Researcher: The target is an N-terminal E2 ubiquitin-conjugating enzyme from Protostomia, or possibly one domain of it.

Target sequence: MEINCNPFRQWRVDVIGAAGTLYEGEKFSLQFRFTQQYPFNSPEVMFVGENIPVHPHVYSNGHICLSILSEDWTPALSVQAVCLSILSMLSSAREKKRPPDNALYVRTCNKNPSKTRWWFHGKSPSK

Starting minibinder, 65 residues: GKVINYTIDEFISYPDKLSKGVKSGELKRYFEIFKKILRRKGSRIEIKIHDGNGELLEKIIESRN

Predicted structure:
Amino acid sequence: MEINCNPFRQWRVDVIGAAGTLYEGEKFSLQFRFTQQYPFNSPEVMFVGENIPVHPHVYSNGHICLSILSEDWTPALSVQAVCLSILSMLSSAREKKRPPDNALYVRTCNKNPSKTRWWFHGKSPSK
Amino acid sequence: GKVINYTIDEFISYPDKLSKGVKSGELKRYFEIFKKILRRKGSRIEIKIHDGNGELLEKIIESRN
């Protein structure tokens, strides 16, 4: 197995769920992968590890439905801003549920989370 | 690794700066909810960023007493 040790291209981020939310005190891990097109394209960001949060915009494979990771990406966004956006998304949940299309998505998706941006519109990519 | 501590005011202003460039109304709503959470007494944020070697690059911690 090849292990990618380039620290410039792959980062790990640990976050703790904010007090007063459904995720209070829960620890989650994110993996950021910076492609050659970064920062003009978004980094590839997903939850990893044993504790993937149950959330209406987080698939059980760790993929995240968040517009700034796809169509709303701008090169001005920092890793910190992306992390804050994800934590804000988690903090807004009123109930712990998977996306309604989770089983289909996980079964049919590309393992590359950057392609998840096509699903943000509620449709598969068109021809 | 470096550790960056923000004041509550600096940390709250970050979602406002981000939201100016965001078109999604839902994400703007997330930011407003999160800002309310951050203003609560006892609130805490911890974000630890590590490189591919596991070295801590940045740690963001904020608490409101």
């Amino acid at each position: 197995m090849e292990i990618n040790c380039n620290p410039f291209r792959q980062w790990r981020v640990d976050v703790i769920g904010a007090a007063g939310t459904l995720y209070e005190g829960e620890k989650f891990s994110l993996q950021f992968r910076f492609t050659q097109q970064y920062p003009f394209n978004s980094p590839e960001v997903m939850f990893v590890g044993e504790n993937i949060p149950v959330h209406p915009h987080v698939y059980s494979n760790g993929h995240i439905c968040l517009s700034i990771l796809s169509e709303d990406w701008t090169p001005a966004l920092s890793v910190q801003a992306v992390c804050l956006s994800i934590l804000s998304m988690l903090s807004s949940a009123r109930e712990k549920k998977r996306p309604p299309d989770n089983a289909l998505y996980v079964r049919t998706c590309n393992k590359n989370p950057s392609k998840t941006r096509w699903w943000f519109h509620g449709k598969s990519p068109s021809k | 690794g470096k550790v960056i501590n923000y004041t509550i005011d600096e940390f709250i202003s970050y979602p406002d700066k981000l939201s100016k460039g965001v078109k999604s109304g839902e994400l703007k709503r997330y930011f407003e909810i999160f800002k309310k959470i951050l203003r609560r007494k006892g609130s805490r944020i911890e974000i630890k960023i590590h490189d591919g070697n596991g070295e801590l690059l940045e740690k963001i911690i904020e608490s409101r007493n």

What is the binding site like?

Modeller: It combines a strand edge, target Q10 to I16, with a helix, target V79 to S92, and nearby loops. The binder's second strand pairs with that edge, while its two helices lie against the target helix. All structures and binding effects here are computed predictions rather than measurements.

Researcher: The starting binder is our first parent sequence. What happens with L to N at position 18 and E to Y at position 58?

Modeller: Predicted binding is about the same, so neither replacement is kept. In the first helix, N18 still reaches target L77 but loses target A81. In the third strand, Y58 trades a hydrogen bond to target Q80 for contact with target W11. These changes may offset each other.

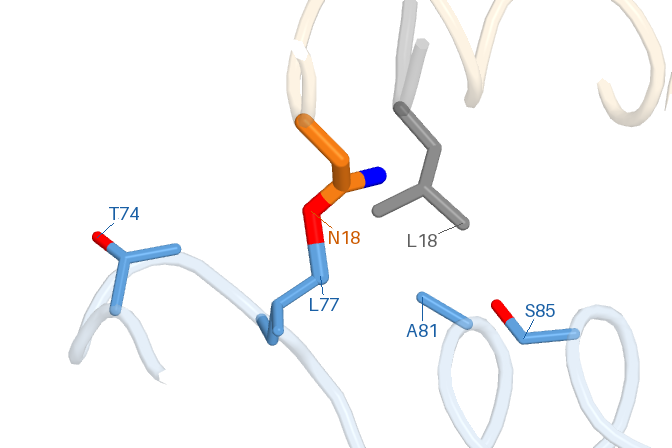
L to N at position 18 near target L77 and A81, with the old side chain gray, the new one orange and target residues blue. Here and below, any dashes link polar atoms that lie close in one sampled model; only those that persist from model to model count as bonds in the text.

Researcher: And H to Y at position 50 with E to Y at position 62?

Modeller: This variant is predicted to bind far more tightly and becomes the parent sequence. On the second strand, Y50 keeps the backbone hydrogen bond to target R12 and lies against both R12 and neighbouring D14. On the third, E62 has no stable partner, whereas Y62 hydrogen-bonds to target Q80 and touches target L84. Both rings plausibly cover more surface, but this trial cannot divide the credit.

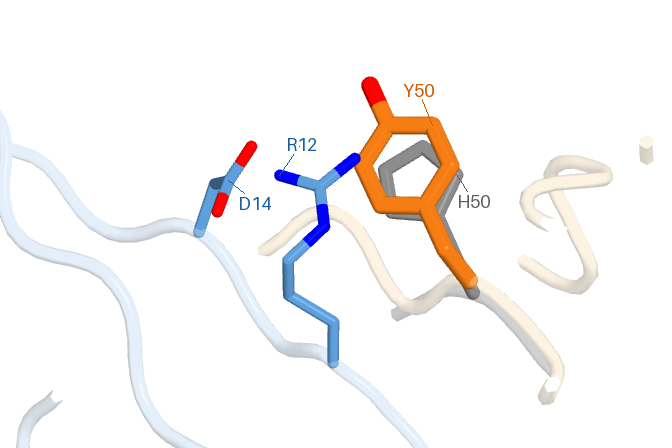
H to Y at position 50, beside target R12 and D14.

Researcher: What about P to L at position 15, G to L at position 21 and Y to H at position 30?

Modeller: The design is predicted to bind more tightly, and all three enter the parent sequence. The leucines only graze the target, though they may steady the first helix better than proline and glycine. In the second helix, H30 still meets target S88, M89 and S92, leaves target L66, and hydrogen-bonds to target S92 instead of H57. No single replacement can be credited.

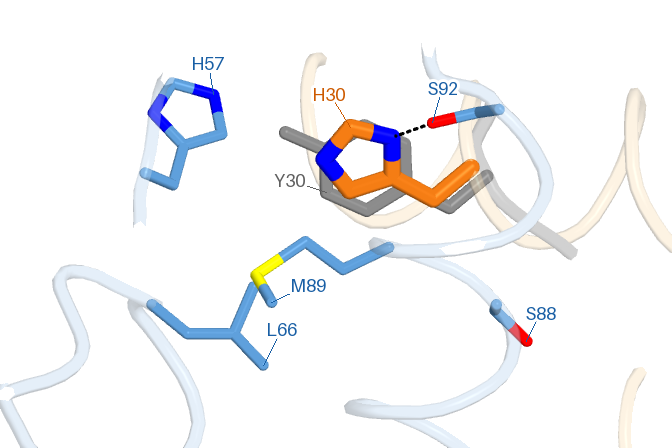
Y to H at position 30, among target H57, L66, S88, M89 and S92.

Researcher: What does E to D at position 26 do?

Modeller: Predicted binding hardly changes, and the parent sequence stays. The shorter side chain, in the second helix, loses the hydrogen bond to target H57, which suggests that bond contributes little.

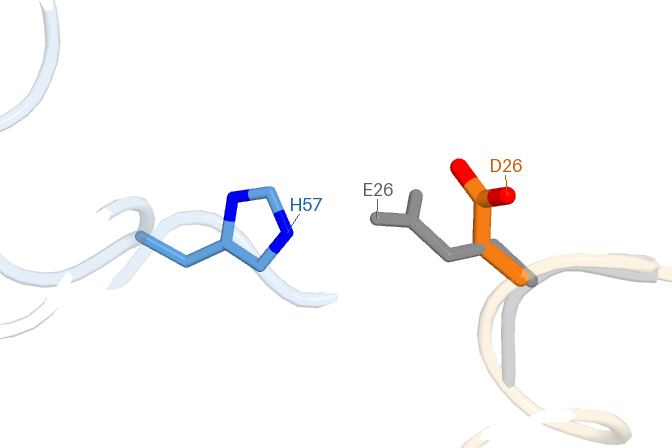
E to D at position 26, with target H57.

Researcher: And F to R at position 31?

Modeller: It is predicted to bind far more weakly and is set aside. F31, in the second helix, rests against target S85 and S88, while arginine finds no lasting contact. The binder loop's backbone hydrogen bonds to target D72 also disappear. The small serines probably leave a shallow surface that suits a flat ring better than a flexible, charged chain.

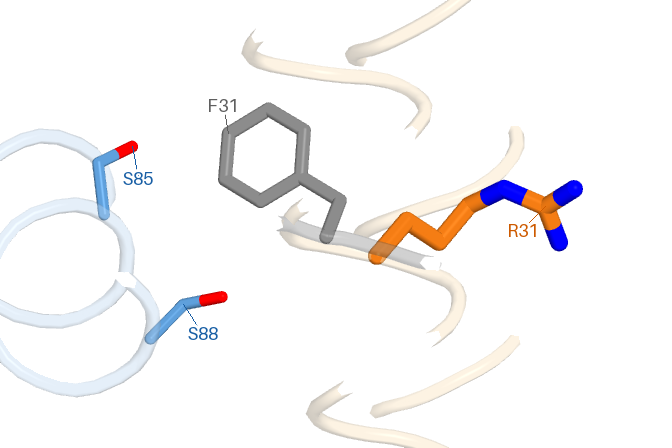
F to R at position 31, with target S85 and S88.

Researcher: How about L to M at position 21, S to R at position 24 and Y to M at position 62?

Modeller: Binding is predicted to be similar, so none is carried forward. M21 settles against target A76 and L77. In the loop, R24 keeps the backbone bond to target D72 and adds a salt bridge to target E71. M62 loses the tyrosine's contacts with target Q80 and L84. Gains and losses may cancel, or each may be small.

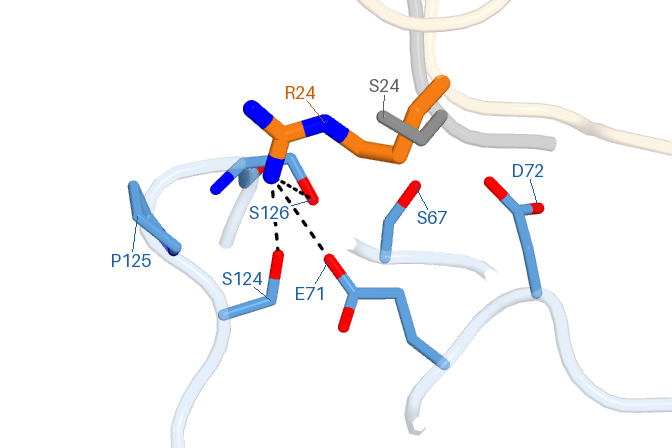
S to R at position 24, near target S67, E71 and D72.

Researcher: What about Y to F at position 62 alone?

Modeller: It is predicted to bind about as tightly, and Y62 stays. Without the hydroxyl, the hydrogen bond to target Q80 goes, as does contact with target L84. Those interactions therefore seem dispensable, perhaps because binder E58 takes over bonding to target Q80.

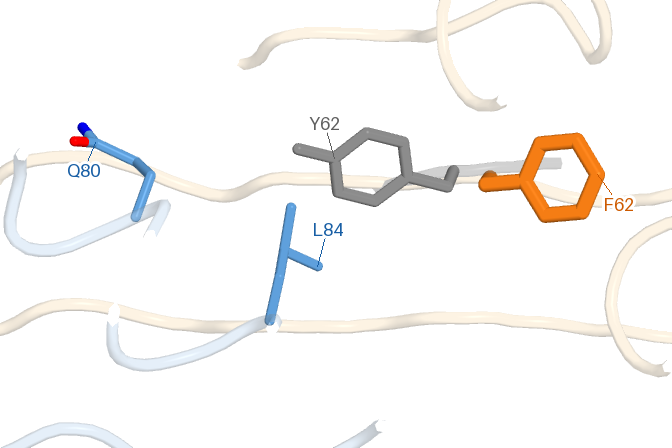
Y to F at position 62, with target Q80 and L84.

Researcher: And F to L at position 31?

Modeller: This one is predicted to bind more weakly, so F31 remains. Leucine only brushes target S88 and loses target S85. Being hydrophobic is apparently not enough here, and the ring's size and shape probably matter.

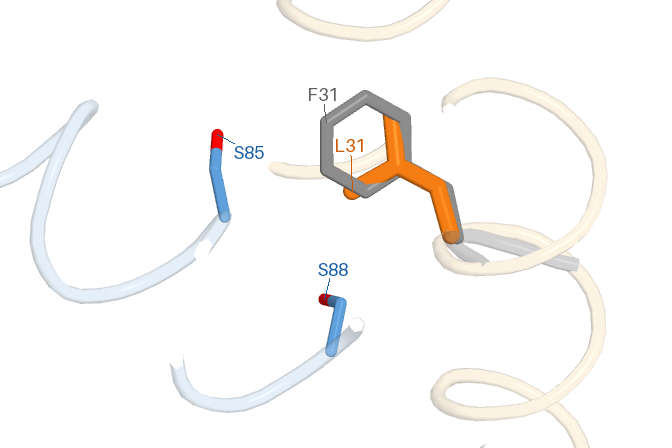
F to L at position 31, beside target S85 and S88.

Researcher: What follows from L to R at position 27, F to V at position 34 and Y to F at position 62?

Modeller: The combination is predicted to bind far more weakly and is dropped. In the second helix, R27 keeps contact with target I68 and forms a salt bridge to target D72, but approaches the positive target K123. V34 retains target S88 and gains L84, while losing target A18, L87 and S91. F62 loses the bond to target Q80, but alone it changes little, so suspicion falls on the other two.

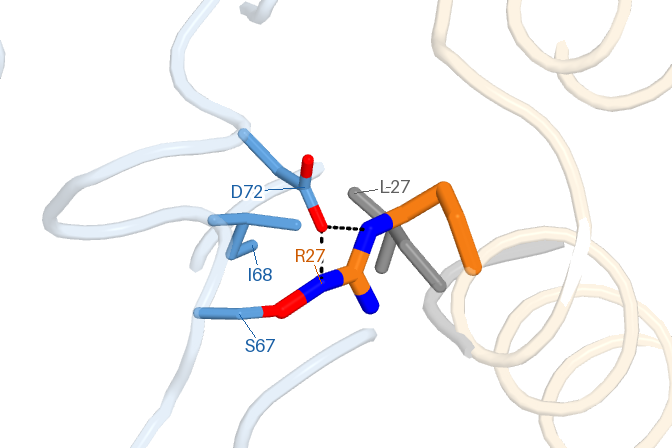
L to R at position 27, near target S67, I68 and D72, with the old binder overlaid on the new pose.

Researcher: And Y to L at position 6 with F to K at position 31?

Modeller: The pair is predicted to bind far more weakly, and neither is kept. L6, on the first strand, gives up only a glancing contact with target Q80. K31 loses target S85 and S88, and the loop's bonds to target D72 vanish. The resemblance to arginine at this position suggests lysine is the main cause.

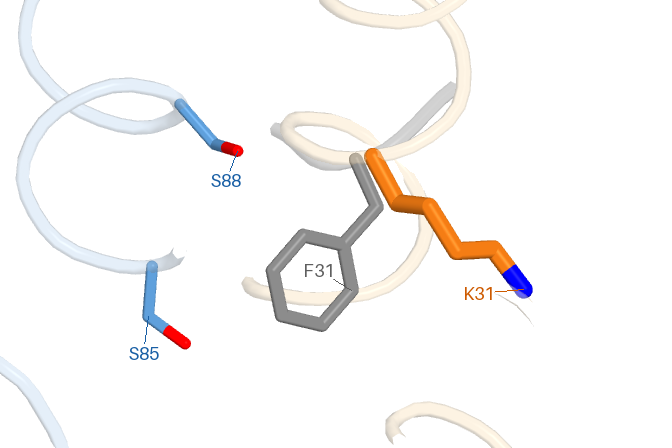
F to K at position 31, with target S85 and S88.

Researcher: What about F to Q at position 31 and K to R at position 48?

Modeller: This variant is predicted to bind more weakly, leaving the parent sequence in place. Q31 merely skims the target serines that phenylalanine covers. R48 preserves the second strand's backbone bond to target D14, so the missing ring is the likelier explanation.

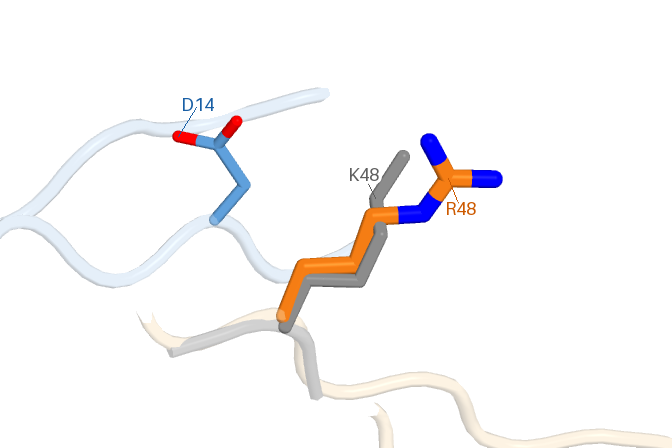
K to R at position 48, beside target D14.

Researcher: And L to K at position 21?

Modeller: Predicted binding is essentially unchanged, and L21 stays. Leucine's faint contact with target L77 disappears with lysine, so this side chain appears peripheral to the interface.

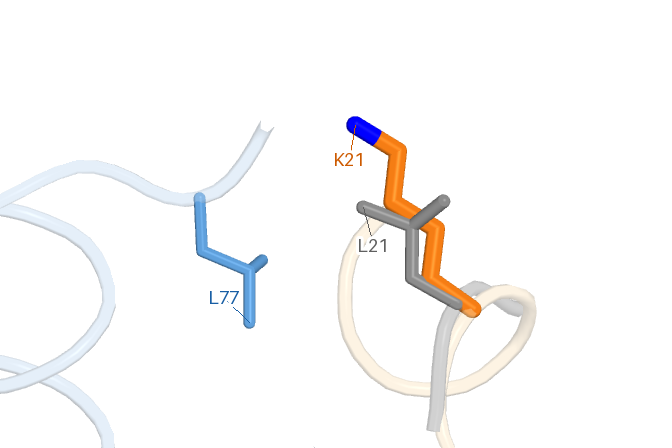
L to K at position 21, with target L77.

Researcher: How does the trial with F to V at position 11, H to V at position 30 and F to S at position 31 fare?

Modeller: It is predicted to bind more weakly and is not retained. V11, in the first helix, still touches target L84. V30 leaves target M89 and S92 for target L84 and S85, and S31 has no lasting partner. The helices appear to shift. Losing the ring at position 31 fits earlier trials, but all three replacements could contribute.

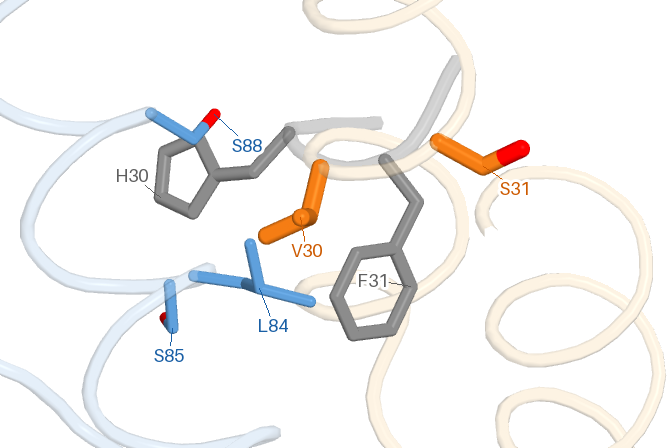
H to V at position 30 and F to S at position 31, near target L84, S85 and S88, with the old binder overlaid on the new pose.

Researcher: What about V to Y at position 22, H to S at position 30 and Y to F at position 62?

Modeller: The design is predicted to bind more weakly, so the parent sequence holds. In the loop, Y22 exchanges contact with target D72 for target I68 and a hydrogen bond to target S85. S30 still bonds to target S92 but lacks histidine's broader contact with target S88, M89 and S92. F62 disengages, as it does alone. The rearranged loop or the smaller residue at position 30 may be responsible.

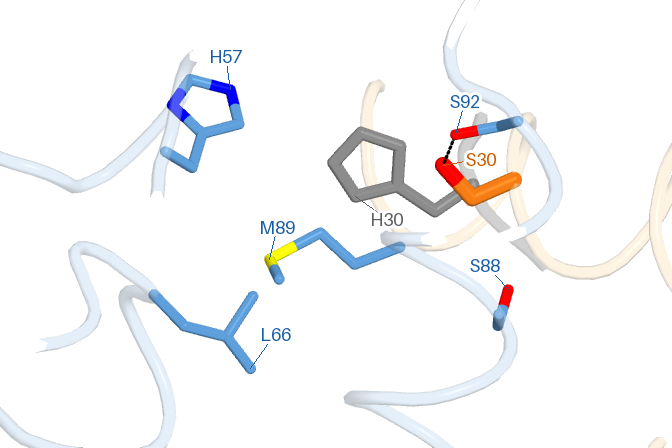
H to S at position 30, with target S88, M89 and S92.

Researcher: And K to N at position 23, Y to D at position 50 and D to M at position 51?

Modeller: This trio is predicted to bind more weakly and is discarded. N23 loses a loop backbone bond to target D72, while M51, in another loop, gains contact with target F8. D50 keeps the strand pairing but no longer covers target R12 and D14, and brings a negative charge near the latter. Repulsion and lost coverage are plausible causes, though neither is isolated.

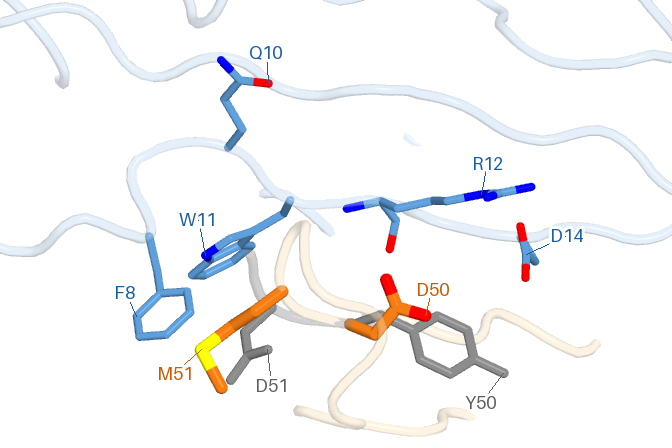
Y to D at position 50 and D to M at position 51, near target F8, R12 and D14.

Researcher: What happens with E to K at position 26, F to W at position 34 and L to Q at position 57?

Modeller: The variant is predicted to bind far more weakly, and none is kept. K26 loses the bond to target H57, and Q57, on the third strand, loses target W11. W34 keeps phenylalanine's partners and adds target L84, though its bulk might displace the helix. Since D26 loses the same bond with little effect, the contacts do not clearly explain so large a drop.

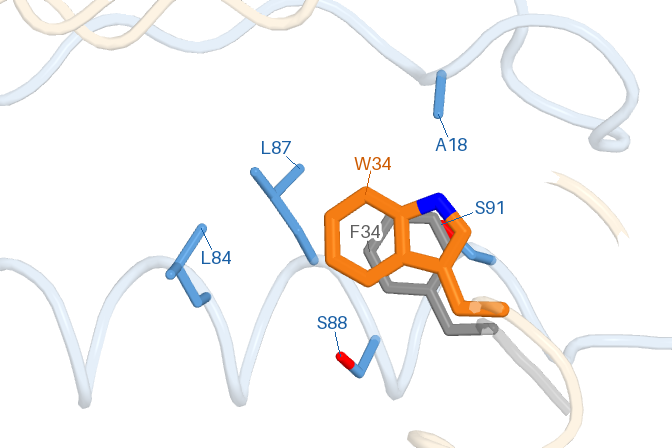
F to W at position 34, among target A18, L84, L87, S88 and S91.

Researcher: And H to D at position 30 with L to I at position 57?

Modeller: Predicted binding is comparable, so the parent sequence is unchanged. D30 reproduces histidine's contacts, including the hydrogen bond to target S92, and I57 still lies against target W11. Both positions seem to tolerate replacements that preserve their interactions.

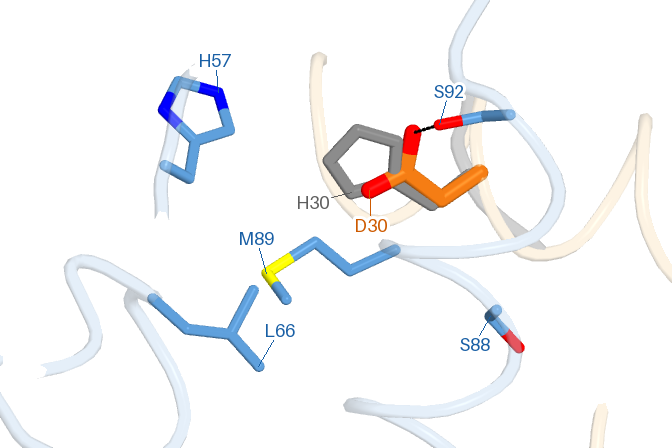
H to D at position 30, with target S88, M89 and S92.

Researcher: What about F to L at position 11?

Modeller: It is predicted to bind more tightly and becomes the parent sequence. Both side chains touch target L84, which binder I47 now also reaches, while some binder contacts with target A18 and G20 are lost. Leucine may let the binder settle more closely around target L84, but the contacts alone do not establish why.

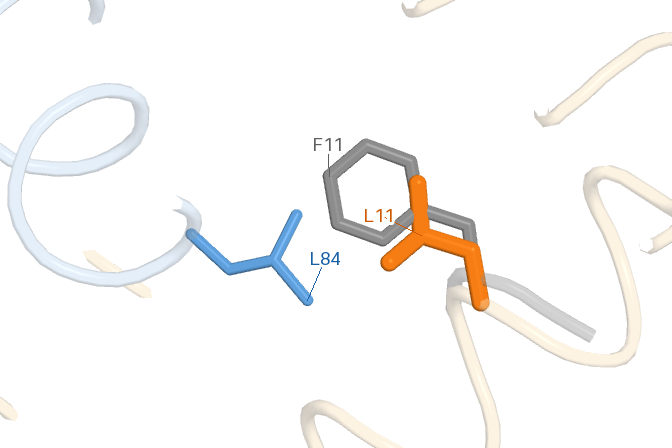
F to L at position 11, beside target L84.

Researcher: Which design is best overall?

Modeller: That one, which is predicted to bind far more tightly than the start, with a confidently modelled interface. It carries L11, L15, L21, H30, Y50 and Y62.

Final sequence: GKVINYTIDELISYLDKLSKLVKSGELKRHFEIFKKILRRKGSRIEIKIYDGNGELLEKIIYSRN

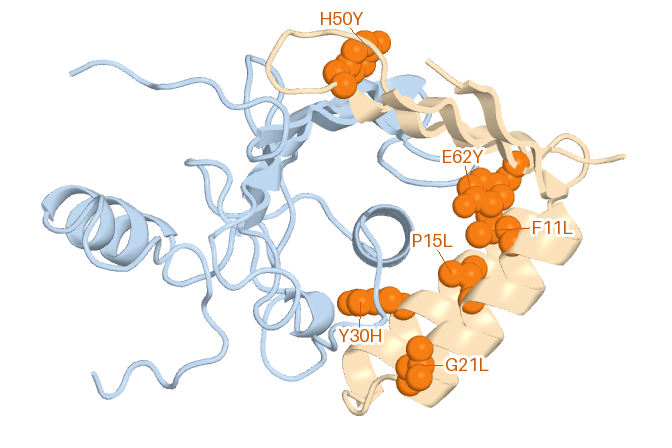
The final complex, with the target pale blue, the binder pale orange and side chains that differ from the start as orange spheres.

Researcher: What does this target want from a binder?

Modeller: The predictions favor hydrophobic coverage of the target helix alongside backbone pairing with its strand edge. The clearest preference is phenylalanine at binder position 31, over target S85 and S88. Leucine is preferred to phenylalanine at position 11, against target L84. Binder positions 48, 50 and 52 supply the pairing, with I47 and I49 adding hydrophobic contact.

Combined replacements give less certain support to phenylalanine at position 34, tyrosine at position 50, and a polar residue at position 30 that both reaches target M89 and bonds to target S92. The loop's backbone bonds to target D72 also look worth preserving, whereas binder positions 21, 26 and 62 tolerate some change. The predictions argue against charged or smaller side chains at position 31 and, more tentatively, against resizing position 34 or placing an acidic residue beside target D14.